The starting design is an 89-residue minibinder that rests its first and second helices against a CBS domain-containing protein from Actinomadura.

Target sequence: MLARDIAIQVPTVTMNDSIAHAIQVMALGRLPGLIVLDERQRPRVVLPGTQVLRLAVPVAYQEDTALTRTVDEAHADVFWHEIQDMTVSECIGTHTPRPVMVKKSATLLEIATLMARQRSPLVAVVDDAGLLAGAVTLDRLMSAIALARPDD

Starting binder: SRKLIKQIRIYAESYKNFPRNLAGDPNGTLSLDIREDGEDILIRITFRAKGRTFTENVRAKKSEEEEVFEKLFEAFQKIGEMIERAKAQ

Modelled complex:
Amino acid sequence: MLARDIAIQVPTVTMNDSIAHAIQVMALGRLPGLIVLDERQRPRVVLPGTQVLRLAVPVAYQEDTALTRTVDEAHADVFWHEIQDMTVSECIGTHTPRPVMVKKSATLLEIATLMARQRSPLVAVVDDAGLLAGAVTLDRLMSAIALARPDD
Amino acid sequence: SRKLIKQIRIYAESYKNFPRNLAGDPNGTLSLDIREDGEDILIRITFRAKGRTFTENVRAKKSEEEEVFEKLFEAFQKIGEMIERAKAQ
């Protein structure tokens, strides 16, 4: 079995979309992560859901979680309103992580290895032009591995 | 229902580049016709590319928002399958 046999269509966002939009797409689709496209519709980064949060939460709070306990509910809620208009591009900054992606012809083993190494719940599938052709989720991969096991 | 309709448009629009890429037409268009029918919401998804039209219809209860988005997900998979079948012919 190959990536093209198990790939599905998933919603995507772009580098210019807001963090609020990205969170909304993830929530509506119950997605474990997002594929973020560049201006040429190529995968730019694949973000696990926790990495979307890492972009949204200030580094100071990530470095010292006790700081969050000094913020009451009202001020904490205002915080989320203030970051919602930042774009994905603005939150990533100058980092250029390589996208978690494979060609349509990738084997299940190749996909599994990439997911495990990158700790990614999904992998982008691209065509020969580098355009998004689908995605493989962990759930789809595990189902495909289970079906590849021969019955008696 | 206005919140649900906005959410449907946001979610469905996030799929638009996939059928364009699959059809090989960056100018392919995605259209949504969203109507309410009592307790139901009706969504017609139309994708047009290279002189072809691909349509899926979704009906779900407005009170079951999870079902709405599950059926939207399924509809986009079917549109992708239609595009692939058209290319193989």

The binder's first helix makes most of the contacts. Its Q7, I10, Y11 and S14 lie against the target helix spanning Q24 to G29, while S14, Y15 and F18 follow the target loop from Q9 to T12. Further along, N17 and N21 hydrogen-bond to target Q41 and L132, respectively. From the second helix, E66 forms a salt bridge with target R30, F69 meets target L28, F73 meets target I8, and F76 and Q77 hydrogen-bond to target Q9.

All structures and outcomes here are computed, not measured. Each design is compared with the reference, meaning the best design so far, and every change is to the binder.

If the binder carried S14L and F18M, would its predicted binding get stronger? No, it would weaken greatly. In the reference, the small S14 nestles against target P11 and V25 and hydrogen-bonds to T12, while F18 lies on target Q9, A133 and G134. The variant finds no reliable placement, so its contacts cannot be read. Leucine may be too bulky for position 14, though methionine could also be responsible. Both changes are dropped.

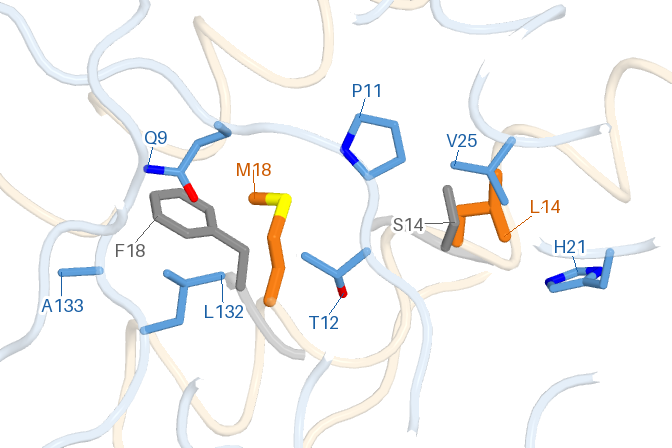
S14L and F18M near target Q9, P11, T12, V25 and A133, with old side chains in gray, new ones in orange and target residues in blue. Throughout, dashed lines are the polar contacts of just the one model drawn; the text goes by what most predictions agree on, which may be fewer bonds.

Do Y15W and Q77K push the predicted affinity up or down? Down, by a large margin. Tryptophan covers the same target residues as tyrosine, Q9 through P11, but lysine only grazes target Q9 and gives up glutamine's hydrogen bond to its backbone. Binder S14 also loses a hydrogen bond to target T12, and F73 leaves target I8. A looser hold on this loop is a plausible cause, and neither change is kept.

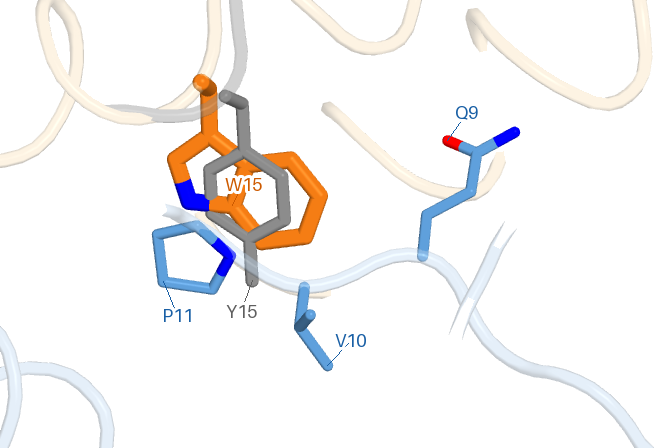
Y15W beside target Q9, V10 and P11.

Which better describes the F18T variant in the predictions: a stronger binder than the reference, or a weaker one? A stronger binder. Threonine keeps the first helix in contact with target Q9 and A133, giving up G134. Nearby, binder N21 now leans on target L132 and L22 on target A133. Removing the large ring probably lets these neighbors settle in, despite a new approach between the like charges of binder K87 and target K104. F18T enters the reference.

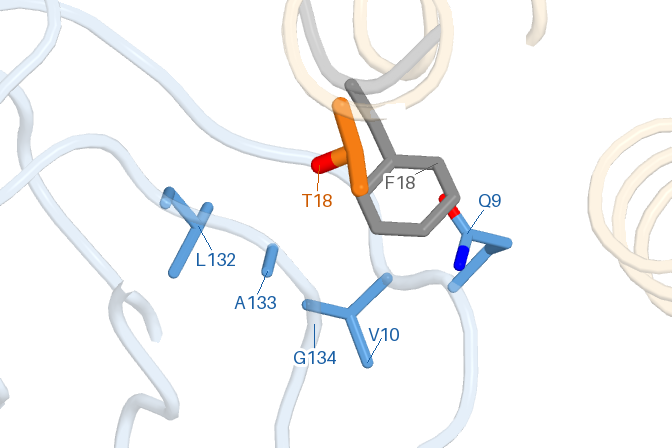
F18T among target Q9, V10, L132, A133 and G134.

Would Y15F with P19L strengthen the modelled binding? Yes, it would. Phenylalanine stays on target V10 and P11, a nonpolar surface with little need for a hydroxyl, but leaves Q9. Proline only brushed target Q9 and leucine makes no lasting contact, so any benefit there may come from a more regular helix. Binder T18 gains a hydrogen bond to the backbone of target V10, and N21 switches its backbone partner from target L132 to Q41. The credit cannot be divided, and both changes carry forward.

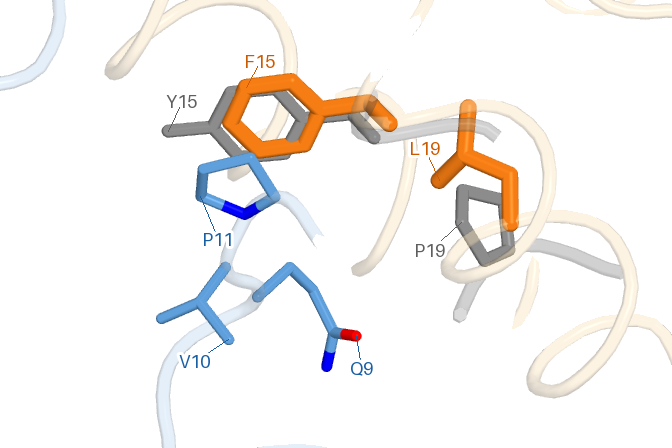
Y15F and P19L with target Q9, V10 and P11.

Is affinity expected to go up or down with E66Y and F73W? Down. Tyrosine still touches target R30 but cannot form glutamate's salt bridge. Tryptophan spreads from target I8 onto V10 and P11, while binder N17 loses its hydrogen bond to target Q41. Either change could be responsible, and the wider aromatic contact is not enough to rescue the pair. The reference stands.

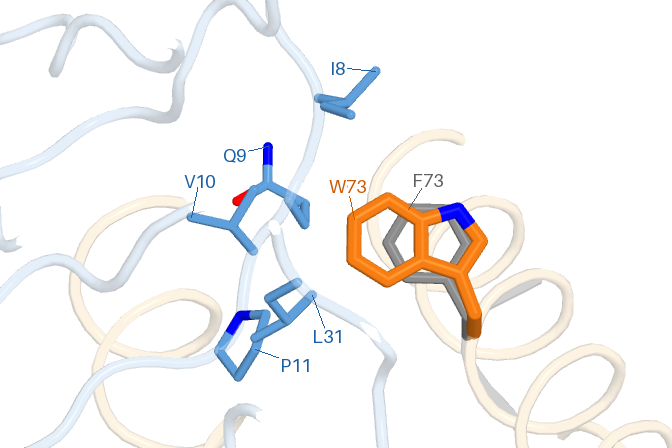
F73W beside target I8, Q9, V10, P11 and L31.

Is the Q7N variant predicted to be a stronger binder or a weaker one? Neither; it binds about equally. The shorter amide keeps its contact with target L28 and adds a hydrogen bond to target Q24. Such a bond at the rim of an interface may do little more than replace one to water. Q7 stays.

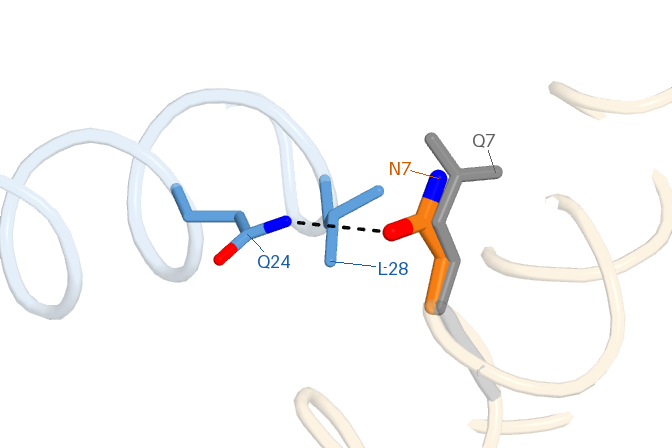
Q7N next to target Q24 and L28.

If the binder carried E66R, would its computed binding get stronger? No, it would stay about the same. Arginine still lies against target R30, but the salt bridge gives way to neighboring positive charges. Tolerance of this reversal suggests that the bridge contributes little, and hints that tryptophan mattered in the loss with E66Y and F73W. E66 stays.

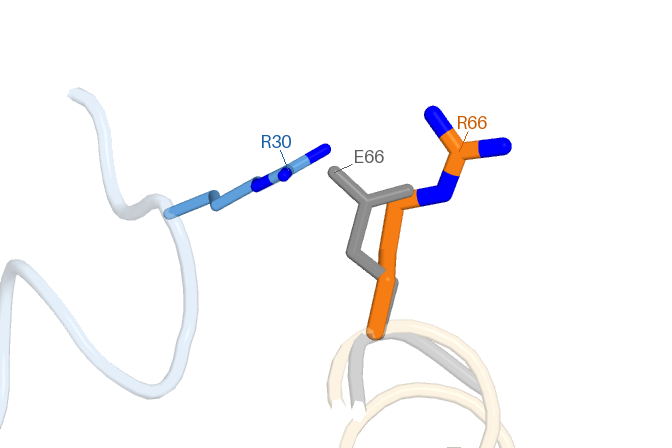
E66R next to target R30.

Which way do T18V and F69M move the predicted affinity? Down, sharply. The binder adopts a different pose, with valine on target P11 and L28 rather than Q9. Methionine has no lasting contact, whereas phenylalanine rested on target L28. Valine has threonine's shape but lacks the hydroxyl to bond with the backbone of target V10, which may help explain the shift, though the changes are not tested apart. Both are discarded.

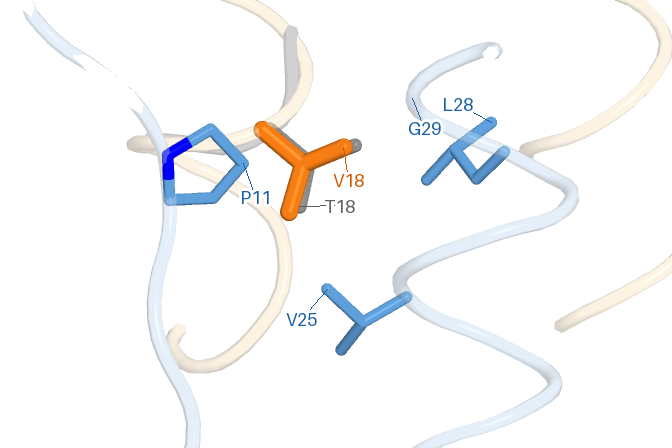
T18V with target P11, V25, L28 and G29, the old binder laid onto the new pose.

Do Y11W and G80A make a stronger or a weaker binder in the model? A much weaker one. Tryptophan keeps tyrosine's contacts with target L28 and G29, adds P11 and V25, and hydrogen-bonds to the V25 backbone. Alanine presses on target Q9, which glycine hardly reached. Binder N17 leaves target L37, but the mostly richer contacts do not explain so large a loss; crowding is one possibility. The reference is unchanged.

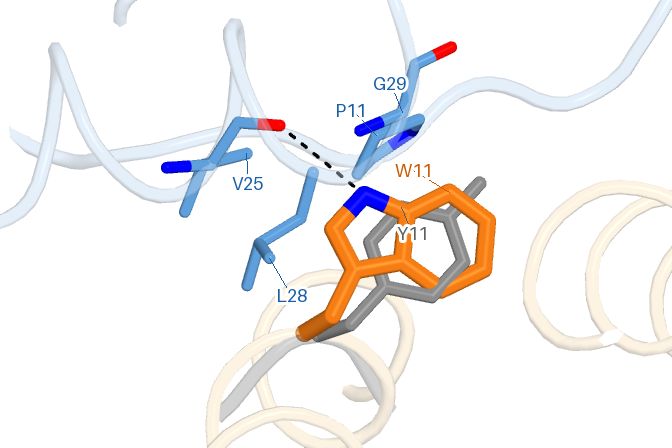
Y11W among target P11, V25, L28 and G29.

Would L22T improve the predicted binding? No, it would weaken it. Leucine, late in the first helix, covers target Q9 and A133. Threonine trades that packing for a hydrogen bond to Q9, and binder N21 loses its bond to the backbone of target Q41. Nonpolar coverage appears to be worth more here than the new polar contact, so L22 remains.

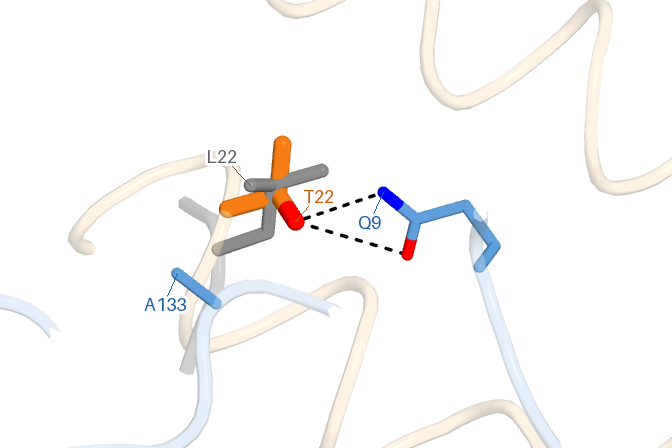
L22T beside target Q9 and A133.

Do F15Y and Q77I raise or lower the expected affinity? They lower it. The restored tyrosine reaches target Q9 again, while binder T18 loses its hydrogen bond to target V10, reversing a gain seen with Y15F and P19L. Isoleucine touches target I8 but cannot make glutamine's bond to the Q9 backbone. Both losses are plausible contributors, and neither change is kept.

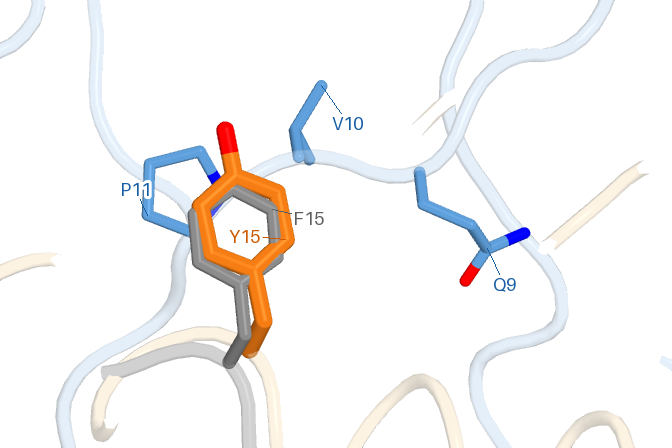
F15Y beside target Q9, V10 and P11.

With Y11F and S14A, is the binder predicted to be stronger or weaker? Stronger. Phenylalanine still rests on target L28 and G29, and alanine on target P11 and V25. The hydrogen bond from position 14 to target T12 survives because it joins backbone to backbone. Binder N21 also regains its bond to target L132. Shedding hydroxyls may make this largely nonpolar patch easier to bury, although neither change is isolated. Both join the reference.

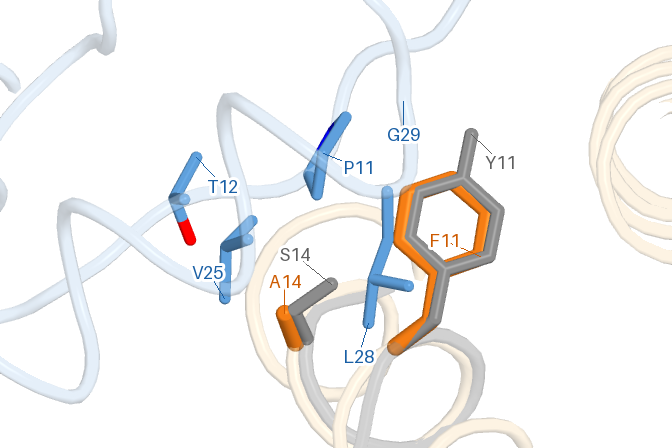
Y11F and S14A with target P11, T12, V25, L28 and G29.

If the binder carried I10Y and N21L, would its modelled binding get stronger? No, it would be far weaker. Tyrosine keeps isoleucine's contact with target Q24 and adds H21. Leucine touches target Q41 and L131 but cannot reproduce asparagine's hydrogen bonds to the backbones of Q41 and L132, and binder L22 slips off target A133. Losing those bonds is the likelier cause, though tyrosine may contribute. Both changes are dropped.

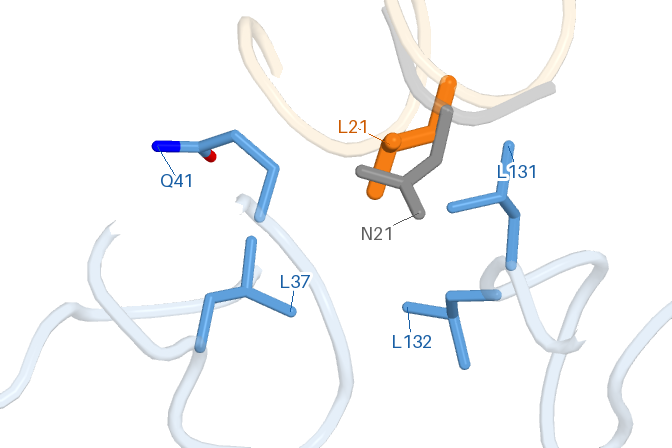
N21L among target L37, Q41, L131 and L132.

Does L22R push the computed affinity up or down? Down. Arginine still reaches target A133, but replaces leucine's packing on target Q9 with a hydrogen bond. As with threonine, binder N21 loses its bond to the backbone of target Q41. With both a short and a long polar residue faring worse, the position seems to prefer a hydrophobic one, and L22 stays.

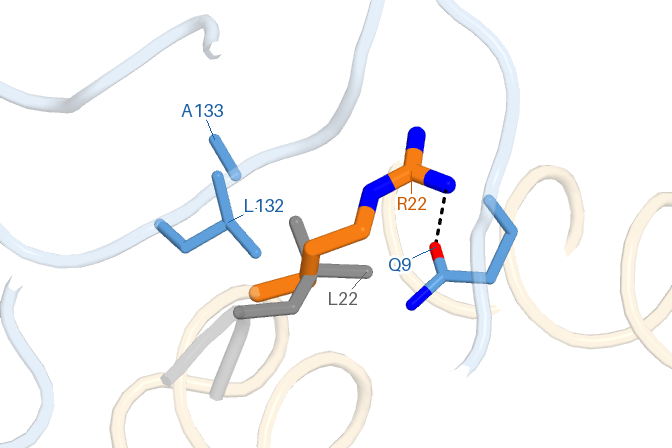
L22R near target Q9, L132 and A133.

Is F69L expected to give a stronger binder or a weaker one? Neither; the two are roughly equivalent. Leucine takes over the ring's contact with target L28, which binder I10 now touches too, while F73 leaves target I8. Hydrophobic contact seems sufficient at this second-helix position, with no need for a ring. The reference keeps F69.

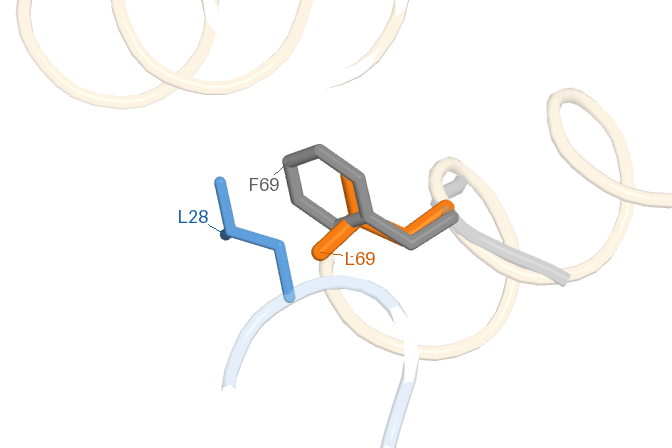
F69L against target L28.

Would F73K with Q77L strengthen the predicted binding? No, it would weaken it. Lysine exchanges phenylalanine's hydrophobic contacts with target I8 and L31 for a hydrogen bond to the G29 backbone. Leucine touches target I8 but gives up glutamine's bond to the Q9 backbone, and binder N21 loses its bond to target Q41. Each replacement appears poorly matched to its site, though their shares are unknown. Neither is kept.

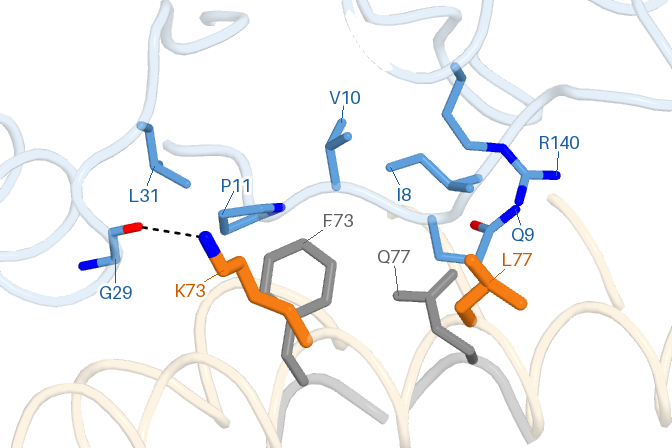
F73K and Q77L near target I8, Q9, V10, P11, G29, L31 and R140.

The best design overall carries Y11F, S14A, Y15F, F18T and P19L. It is predicted to bind far more strongly than the starting design, with a confidently modelled interface.

Its sequence: SRKLIKQIRIFAEAFKNTLRNLAGDPNGTLSLDIREDGEDILIRITFRAKGRTFTENVRAKKSEEEEVFEKLFEAFQKIGEMIERAKAQ

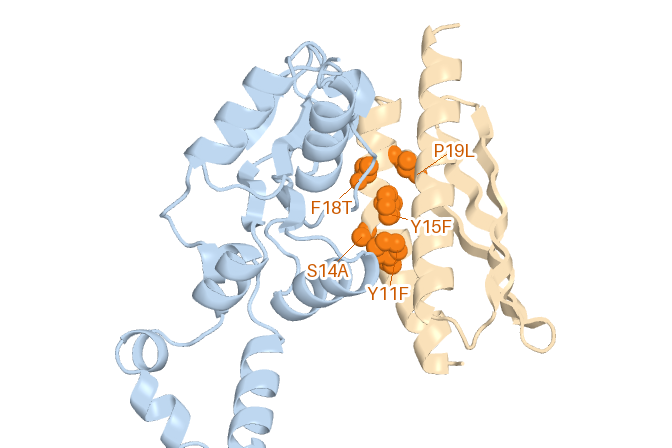
The whole final complex, with the target pale blue, the binder pale orange and side chains that differ from the start as orange spheres.

Against this target, the predictions favor a compact nonpolar face on the binder's first helix: phenylalanine at 11 over target L28 and G29, alanine at 14 against target P11 and V25, phenylalanine at 15 along target Q9 to P11, and leucine at 22 over target Q9 and A133. On the second helix, F73 covers target I8 and L31. They also favor neutral polar side chains that reach the target's backbone: binder T18 to V10, N21 to Q41 and L132, and Q77 to Q9. Binder positions 7, 66 and 69 tolerate the single changes tried.

The predictions argue against polar residues at binder position 22. Less certainly, since the evidence comes from paired changes, they discourage tryptophan at 11, 15 or 73, leucine at 14, lysine at 73, and replacements that remove the hydrogen bonds made by T18, N21 or Q77.